An exposed β-strand poses a double chemical problem for a binder. Its backbone offers hydrogen bonds only to a partner in close register, while the sheet beside it mixes greasy side chains that favor burial with charged ones that are costly to strip of water. Such was the site on LptC from Thermoflavifilum, a periplasmic protein of the lipopolysaccharide export system.

The target sequence was: MMLRVDQYMGLLAAGLVLCVNTGCVNKLEDIHALHAPFINVETADSVRILYSQNGRVRAEIQAPYLKHYQTDTPRVVMYGGLQAHFFNDSLQVESTLTAEKGVLYEENNRIAVEHHVVVMNVKGERLECDSLYWDPSRQIFVAPGRVKITTASQLIYGKGLEASADFTTYKVLQVENSQIMVNKSELPGS

The starting minibinder, 63 residues long, was: QRRRRPLPEPRPGDNVLRLFVNGRLVARAIKRDGDPPAYDFRDDEDAEFRERITRIFYRAFQQ

The two are predicted to dock like this:
Amino acid sequence: MMLRVDQYMGLLAAGLVLCVNTGCVNKLEDIHALHAPFINVETADSVRILYSQNGRVRAEIQAPYLKHYQTDTPRVVMYGGLQAHFFNDSLQVESTLTAEKGVLYEENNRIAVEHHVVVMNVKGERLECDSLYWDPSRQIFVAPGRVKITTASQLIYGKGLEASADFTTYKVLQVENSQIMVNKSELPGS
Amino acid sequence: QRRRRPLPEPRPGDNVLRLFVNGRLVARAIKRDGDPPAYDFRDDEDAEFRERITRIFYRAFQQ
């Protein structure tokens, strides 16, 4: 049985004002809070969110399941294997992201993807990490932990990464190891 | 008719969010500069679902 508890997404700024007017707000909150601990959307097909701007798709995010938790860590979770596509102005896939889940943390409005995060960009560069979040004020992705980057010519290990939305530019904050990958066609005297 | 859900057409410059469940469009939000977001739901979605998805879309527009 699913217990449904209304989840307040931080800023009911109007909600804070309504809480000062306790009579009406309390009755509404009582009705919702008693019956709904989370929204549980579990499907075999997927939950898919599509974002468009100027009539053009910019992002497509999907997972088999979505849950909206109203517990000690209020959050919205897409899980069961998350896949995202981000598109350039020409509607071509600019980057692809997979992870075990995506989370919107409601207390600070932060969006993160977690566990076995893999990002591929249009250059074929591959980033692997445990956690990656979006920083909307800086318009960058941030990986705070260990990262592994694979390019056509390099394998880089580091701690901390900041990246552009298309992952074509990135900075590894602390490089720990790297190696050069070479194929036979690139060797001198071939 | 007032019983049909009004479906505002997106304009150039709009930001649009769409939620699909099992391949069906269940919710849409449109944000225009200077306006509050507008929300549209499939007729059979209950009020609690509408409220929760509205909050999720609002937070997404803050990104």
């Amino acid at each position: 049985m699913m217990l449904r508890v209304d989840q307040y997404m931080g800023l009911l700024a109007a909600g804070l004002v309504l809480c000062v007017n306790t009579g009406c707000v309390n009755k509404l909150e009582d009705i919702h809070a008693l019956h709904a601990p989370f929204i549980n959307v579990e499907t075999a097909d997927s939950v898919r969110i599509l974002y468009s701007q100027n009539g053009r798709v910019r992002a497509e995010i999907q997972a088999p399941y979505l849950k909206h938790y109203q517990t000690d860590t209020p959050r919205v979770v897409m899980y069961g294997g998350l896949q995202a596509h981000f598109f350039n102005d020409s509607l071509q896939v600019e980057s692809t992201l997979t992870a075990e889940k995506g989370v919107l943390y409601e207390e600070n409005n932060r969006i993160a993807v977690e566990h076995h995060v893999v990002v591929m960009n249009v250059k074929g560069e591959r980033l692997e990490c445990d956690s990656l979040y979006w920083d909307p004020s800086r318009q960058i992705f941030v990986a705070p932990g260990r990262v592994k980057i694979t390019t056509a010519s390099q394998l880089i290990y580091g701690k901390g990464l900041e990246a552009s939305a298309d992952f074509t530019t990135y900075k590894v904050l602390q490089v720990e190891n790297s190696q050069i990958m070479v194929n036979k066609s690139e060797l001198p005297g071939s | 008719q007032r019983r049909r859900r009004p479906l505002p057409e997106p304009r150039p410059g709009d930001n649009v969010l769409r939620l699909f469940v099992n391949g069906r469009l269940v919710a849409r939000a449109i944000k225009r500069d200077g306006d509050p977001p507008a929300y549209d739901f499939r007729d059979d979605e209950d009020a609690e679902f509408r409220e929760r998805i509205t909050r999720i879309f609002y937070r997404a527009f803050q990104q």

The binder's first strand paired with the target's edge from Arg48 to Ser52, and its helix lay across the neighboring sheet. All structures and binding outcomes here were computational estimates, and none was measured. Each round mutated the incumbent, the best binder so far.

## Round 1

Phe20→Glu, Val21→Phe and Ile56→Thr came together. On the binder's strand, Phe20 had touched target Arg48 and Leu50, and Val21 target Val41; on its helix, Ile56 had met target Val76.

The variant scored below the incumbent. Glu20 formed a salt bridge with target Arg48, but the pose shifted and binder Arg59 lost its bridge to target Glu106. Phe21 and Thr56 reached the target's hydrophobic N-terminal stretch, perhaps a poor exchange.

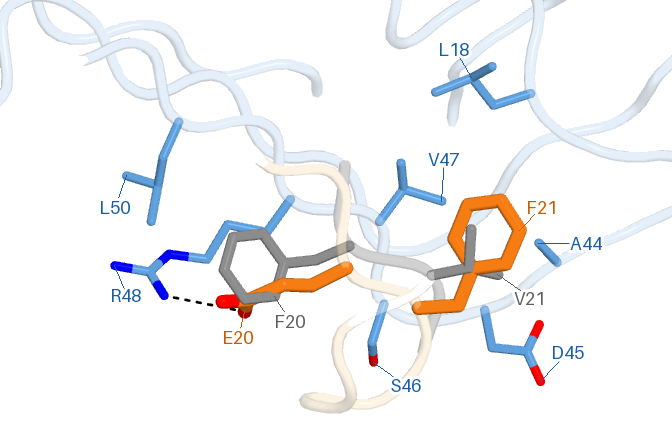
Val21→Phe and Phe20→Glu near target Ala44, Val47 and Arg48, with old side chains gray, new ones orange and target residues blue. These views use one predicted model apiece and draw its polar contacts as dashes; only those that persist from model to model count as bonds in the text.

## Round 2

The helix received Glu48→Val, Phe49→Met and Arg52→Lys. Glu48 had lacked a steady partner, Phe49 had grazed target Ile39, and Arg52 had rested against target Ile39 and His68.

The modelled interface deteriorated sharply, leaving no reliable placement. Weaker packing around target Ile39 was one possible cause.

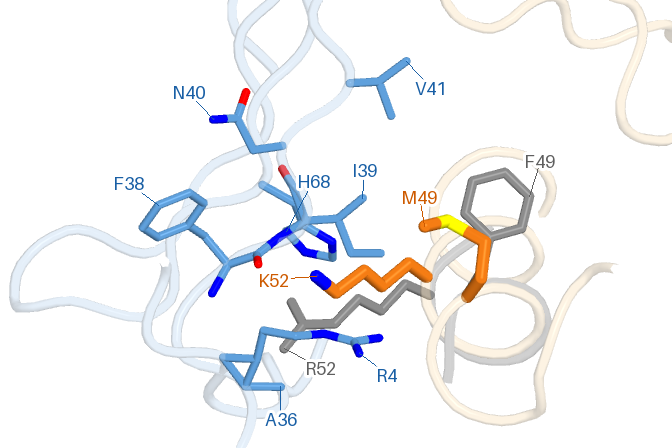
Arg52→Lys and Phe49→Met near target Ile39 and His68.

## Round 3

Arg18→Leu and Val21→Phe altered the strand, where Arg18 had paired its backbone with target Leu50 and Val21 had touched target Val41.

This pair scored far below the incumbent. The binder could not be positioned with confidence, so no contacts explained the loss.

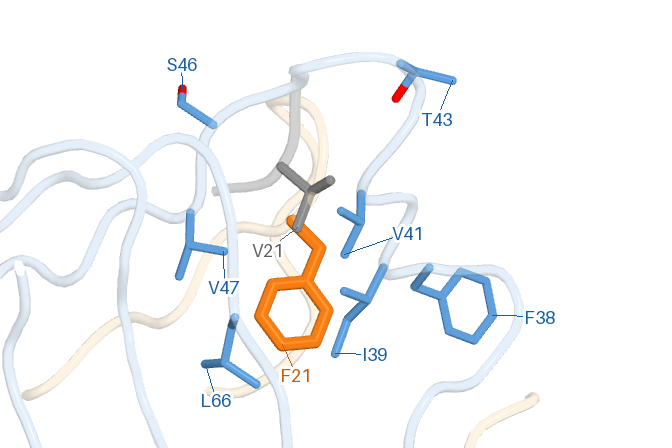
Val21→Phe near target Val41, Thr43 and Val47.

## Round 4

Next came Leu17→Phe, Phe20→Asn and Asp46→Leu. Along the strand, Leu17 had leaned on target Tyr51, and Phe20 on target Arg48 and Leu50; Asp46, in a loop, had no lasting contact.

A large deterioration followed, and the pose became uncertain. Asparagine's weak preference for strands may have contributed.

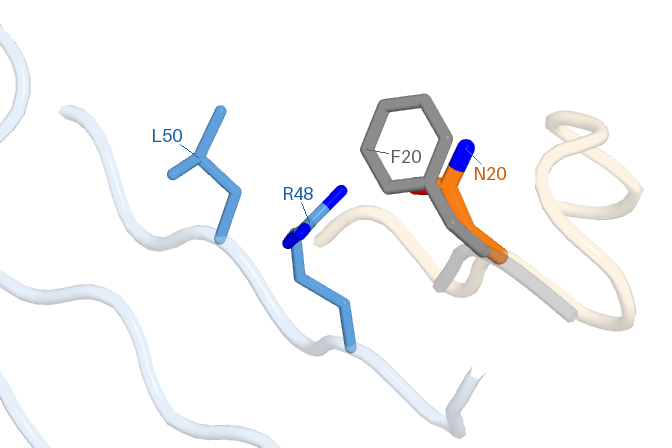
Phe20→Asn beside target Arg48 and Leu50.

## Round 5

Arg18→Leu was combined with Phe49→Met. The arginine's backbone had bonded to target Leu50, while the phenylalanine had only brushed target Ile39.

The result scored far below the incumbent. Without a dependable pose, the strand and helix effects could not be separated.

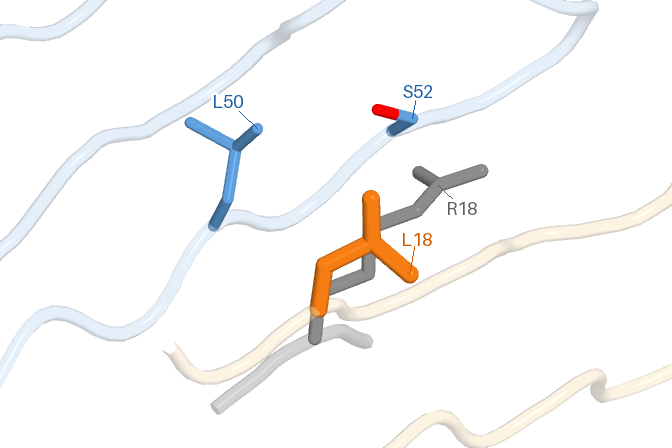
Arg18→Leu beside target Leu50 and Ser52.

## Round 6

Asp14→Glu changed a loop whose backbone bonded to target Asn54, while Arg52→Val and Arg55→Leu changed the helix. Only the first arginine had steady partners, target Ile39 and His68.

The modelled interface deteriorated. Glu14 kept the backbone bond, Val52 retained only target His68, and Leu55 met target Glu106. As the pose shifted, that glutamate lost its salt bridge to binder Arg59, and a hydrocarbon neighbor probably compensated poorly.

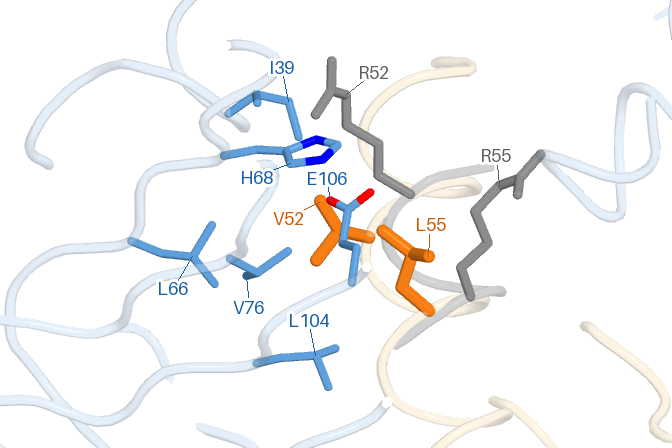
Arg52→Val and Arg55→Leu near target Ile39, His68 and Glu106.

## Round 7

Asp14→His and Arg18→Trp put rings on residues whose backbones had paired with target Asn54 and Leu50, respectively.

The design scored far below the incumbent, with no convincing pose. Tryptophan's bulk might have hindered strand pairing, though it was not tested alone.

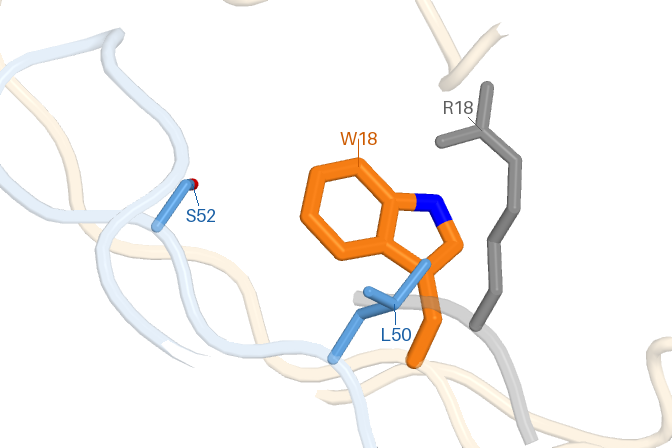
Arg18→Trp beside target Leu50 and Ser52.

## Round 8

Two helix arginines changed, through Arg55→Glu and Arg59→Lys. Arg55 had no regular partner, whereas Arg59 had touched target Leu104 and Asn109 and formed a salt bridge with target Glu106.

The modelled interface deteriorated badly. In a shifted pose, Lys59 merely skimmed target Asn109 and Glu55 found no partner. Lysine's shorter reach, or an added negative charge near target Glu106, could have been responsible.

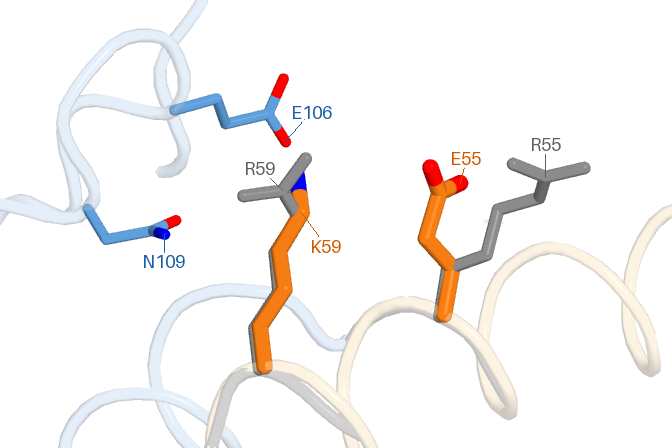
Arg59→Lys and Arg55→Glu near target Glu106 and Asn109.

## Round 9

Leu19→Asp replaced a strand residue lying against target Ile49, and Arg55→Met a helix residue without steady contacts.

This variant fell far below the incumbent and had no trustworthy placement. Aspartate, charged and a poor strand former, plausibly suited that greasy neighbor less than leucine did.

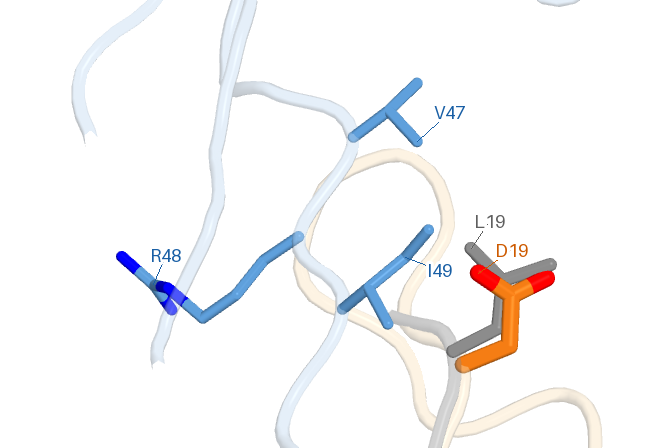
Leu19→Asp near target Val47, Arg48 and Ile49.

## Round 10

Here Leu19→Asp accompanied Asp14→Tyr and Glu51→Gln. Leu19 had touched target Ile49, Asp14 had paired with target Asn54, and the helix's Glu51 had been unengaged.

The combination scored below the incumbent. Asp19 stayed against target Ile49, presumably still a mismatch. Tyr14 added a backbone bond to target Gly55, but the pose moved and binder Asn15 lost hydrogen bonds to target Tyr51 and Gln53.

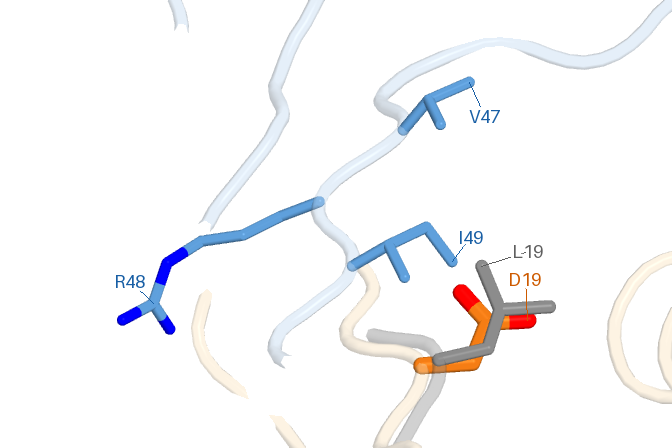
Leu19→Asp alongside target Val47, Arg48 and Ile49.

## Round 11

Ile53→Leu and Ile56→Thr sat about one helical turn apart. Ile53 had made no consistent contact, and Ile56 had touched target Val76.

The modelled interface improved, and both mutations were carried forward. With the pose adjusted, Leu53 settled against target Leu66, His68 and Val76, while Thr56 touched target Leu104 and hydrogen-bonded to target Glu106. This division of hydrophobic and polar work apparently outweighed losing binder Arg59's salt bridge, though neither mutation could claim sole credit.

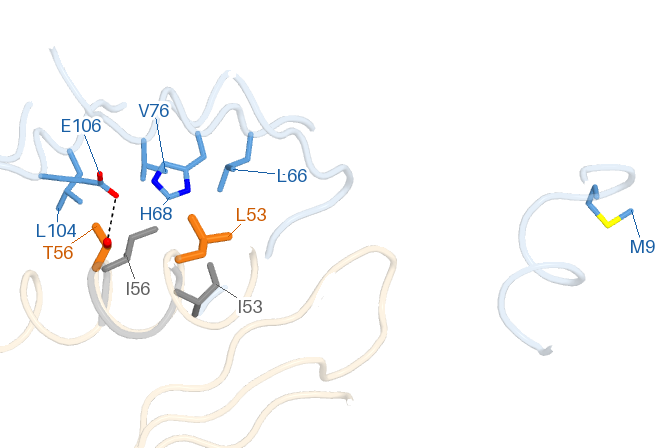
Ile56→Thr and Ile53→Leu among target Leu66, His68, Val76, Leu104 and Glu106.

## Round 12

The new incumbent received Phe20→Glu and Glu45→Pro. Phe20 had covered target Arg48 and Leu50; Glu45 had occupied a loop without steady target contact.

The pair scored far below it. Glu20 touched target Arg48 without a salt bridge, and the binder shifted, its strand contacting the target's N-terminal stretch. Lost cover for target Leu50, or a loop constrained by proline, may have mattered.

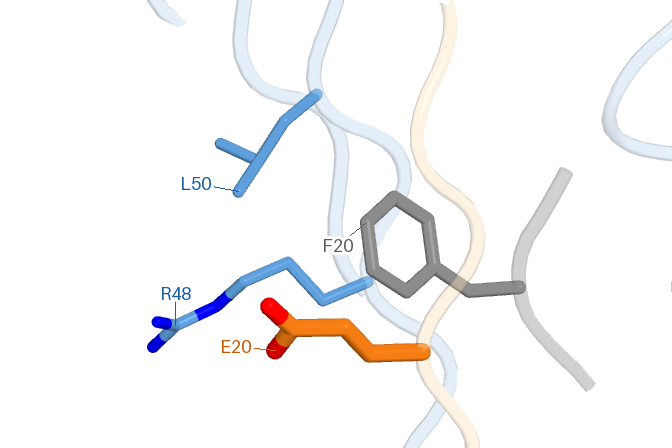
Phe20→Glu beside target Arg48 and Leu50.

## Round 13

Phe20→Ser removed the same ring from target Arg48 and Leu50, while Phe41→Val changed a third-strand residue with no stable target partner.

This design scored above the incumbent and replaced it. Ser20 kept the backbone bond to target Arg48, Val41 remained unengaged, and binder Arg18 now lay against target Leu50. The ring at position 20 thus seemed dispensable, perhaps because a neighbor took over some packing, but the contacts did not fully explain the gain.

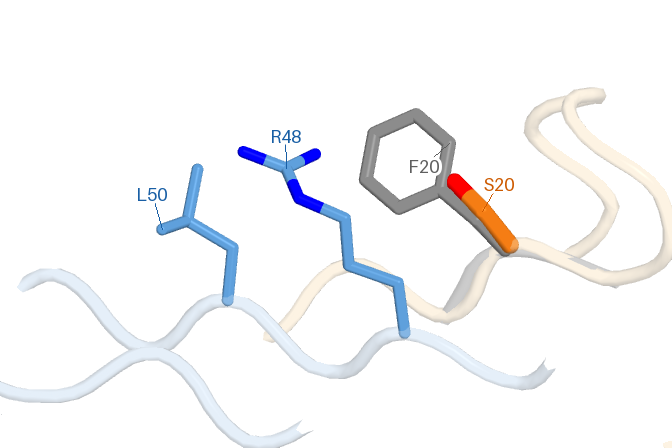
Phe20→Ser beside target Arg48 and Leu50.

## Round 14

Glu48→Asp, Thr56→Phe and Phe61→Ser all lay in the helix. Glu48 had no steady partner, Thr56 had engaged target Leu104 and Glu106, and Phe61 had covered target Ile49, Tyr51 and Ala59.

The modelled interface deteriorated greatly. Phe56 met target Ala13, Ala14 and Val17 instead, while Asp48 and Ser61 held no contacts. Giving up both a hydrogen bond and aromatic packing was the likely cost.

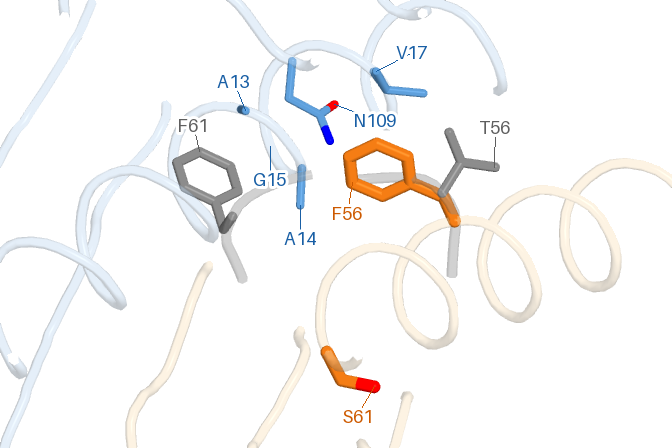
Thr56→Phe and Phe61→Ser with target Ala13, Ala14, Val17 and Asn109.

## Round 15

The mutations were Asn15→Leu, Leu19→Arg and Thr56→Lys. On the strand, Asn15 had touched target Tyr51 and Gln53, and Leu19 had grazed target Val47 through Ile49. Thr56 had held the helix against target Leu104 and Glu106.

Scoring far below the incumbent, the variant lacked a credible pose. Long, charged side chains may have fitted poorly beside these partly hydrophobic surfaces.

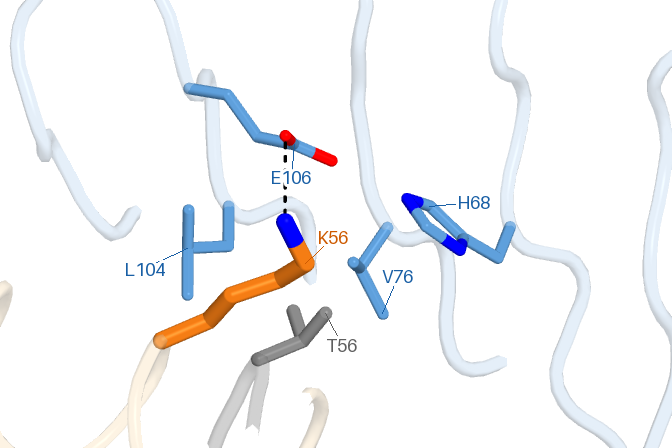
Thr56→Lys near target Val76, Leu104 and Glu106.

## Round 16

Arg18→Leu joined two helix mutations, Arg50→Tyr and Tyr58→Phe. Arg18 had both paired with and rested on target Leu50, Arg50 had been unengaged, and Tyr58 had touched target Tyr51.

The modelled interface improved, and all three were kept. Leu18 and Phe58 preserved their predecessors' contacts, and Tyr50 found none. Elsewhere, the backbones of binder Asp14 and Phe61 gained bonds to target Gly55 and Tyr51, and binder Ala60 reached target Ile111, suggesting a snugger fit. Since Arg18→Leu had also appeared in two heavy losses, its accompanying residues probably mattered.

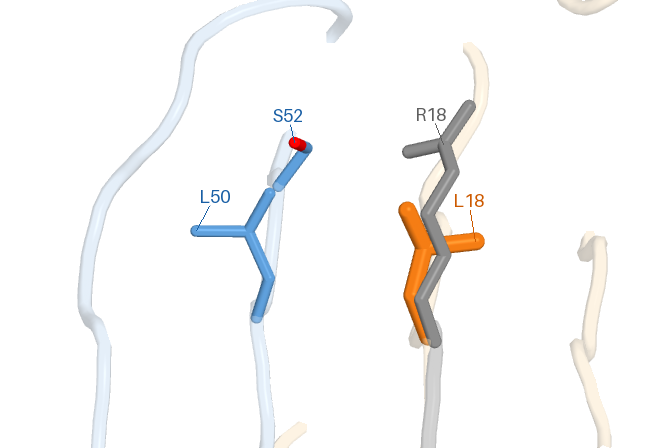
Arg18→Leu alongside target Leu50 and Ser52.

## Round 17

Val21→Phe enlarged a strand residue touching target Ala44, and Phe57→Leu trimmed a helix residue spanning target Ile49, Leu66, Val76, Met78 and Leu104.

The variant scored about level with the incumbent, which stayed. Phe21 added target Val47, while Leu57 kept only target Ile49. A gain on the strand may have offset a loss on the helix.

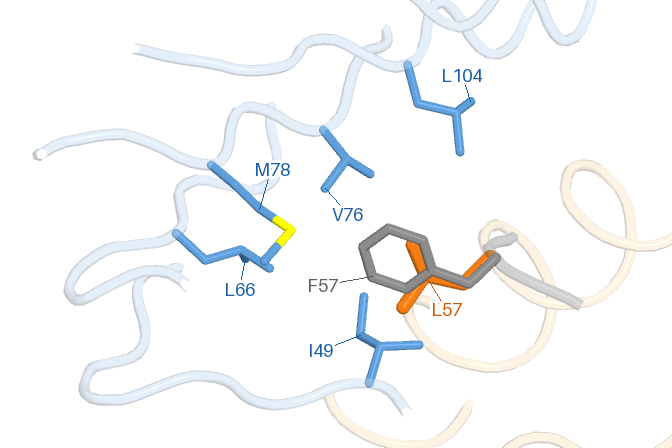
Phe57→Leu among target Ile49, Leu66, Val76, Met78 and Leu104.

## What the predictions favored

The best design came from round 16 and scored far above the start in predicted binding. It carried Arg18→Leu, Phe20→Ser, Phe41→Val, Arg50→Tyr, Ile53→Leu, Ile56→Thr and Tyr58→Phe.

Its sequence was: QRRRRPLPEPRPGDNVLLLSVNGRLVARAIKRDGDPPAYDVRDDEDAEFYERLTRTFFRAFQQ

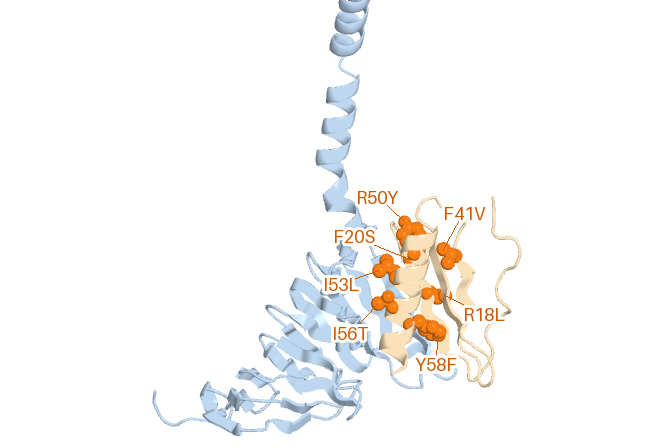
The final complex, with the target pale blue, the binder pale orange and side chains differing from the start as orange spheres.

The predictions favored backbone pairing from binder positions 14, 16, 18, 20 and 22 to the target's edge between Asp45 and Gly55. Aliphatic side chains at binder positions 17, 18 and 21 added packing, while serine sufficed at 20.

On the helix, they favored Leu53 and Phe57 over the hydrophobic patch around target Leu66 and Val76, although leucine at 57 was tolerated alongside Phe21. Aromatic rings at binder positions 58 and 61 covered target Tyr51, and another at 49 met target Ala44 and His68. Polar partners served the target's acids: binder Thr56 for Glu106, and binder Arg52 for Glu42.

They disfavored binders with a charge at 19, glutamate or asparagine at 20, tryptophan at 18, phenylalanine or lysine at 56, or serine at 61. Each of those changes came with others, so the warnings applied most firmly to the combinations tried.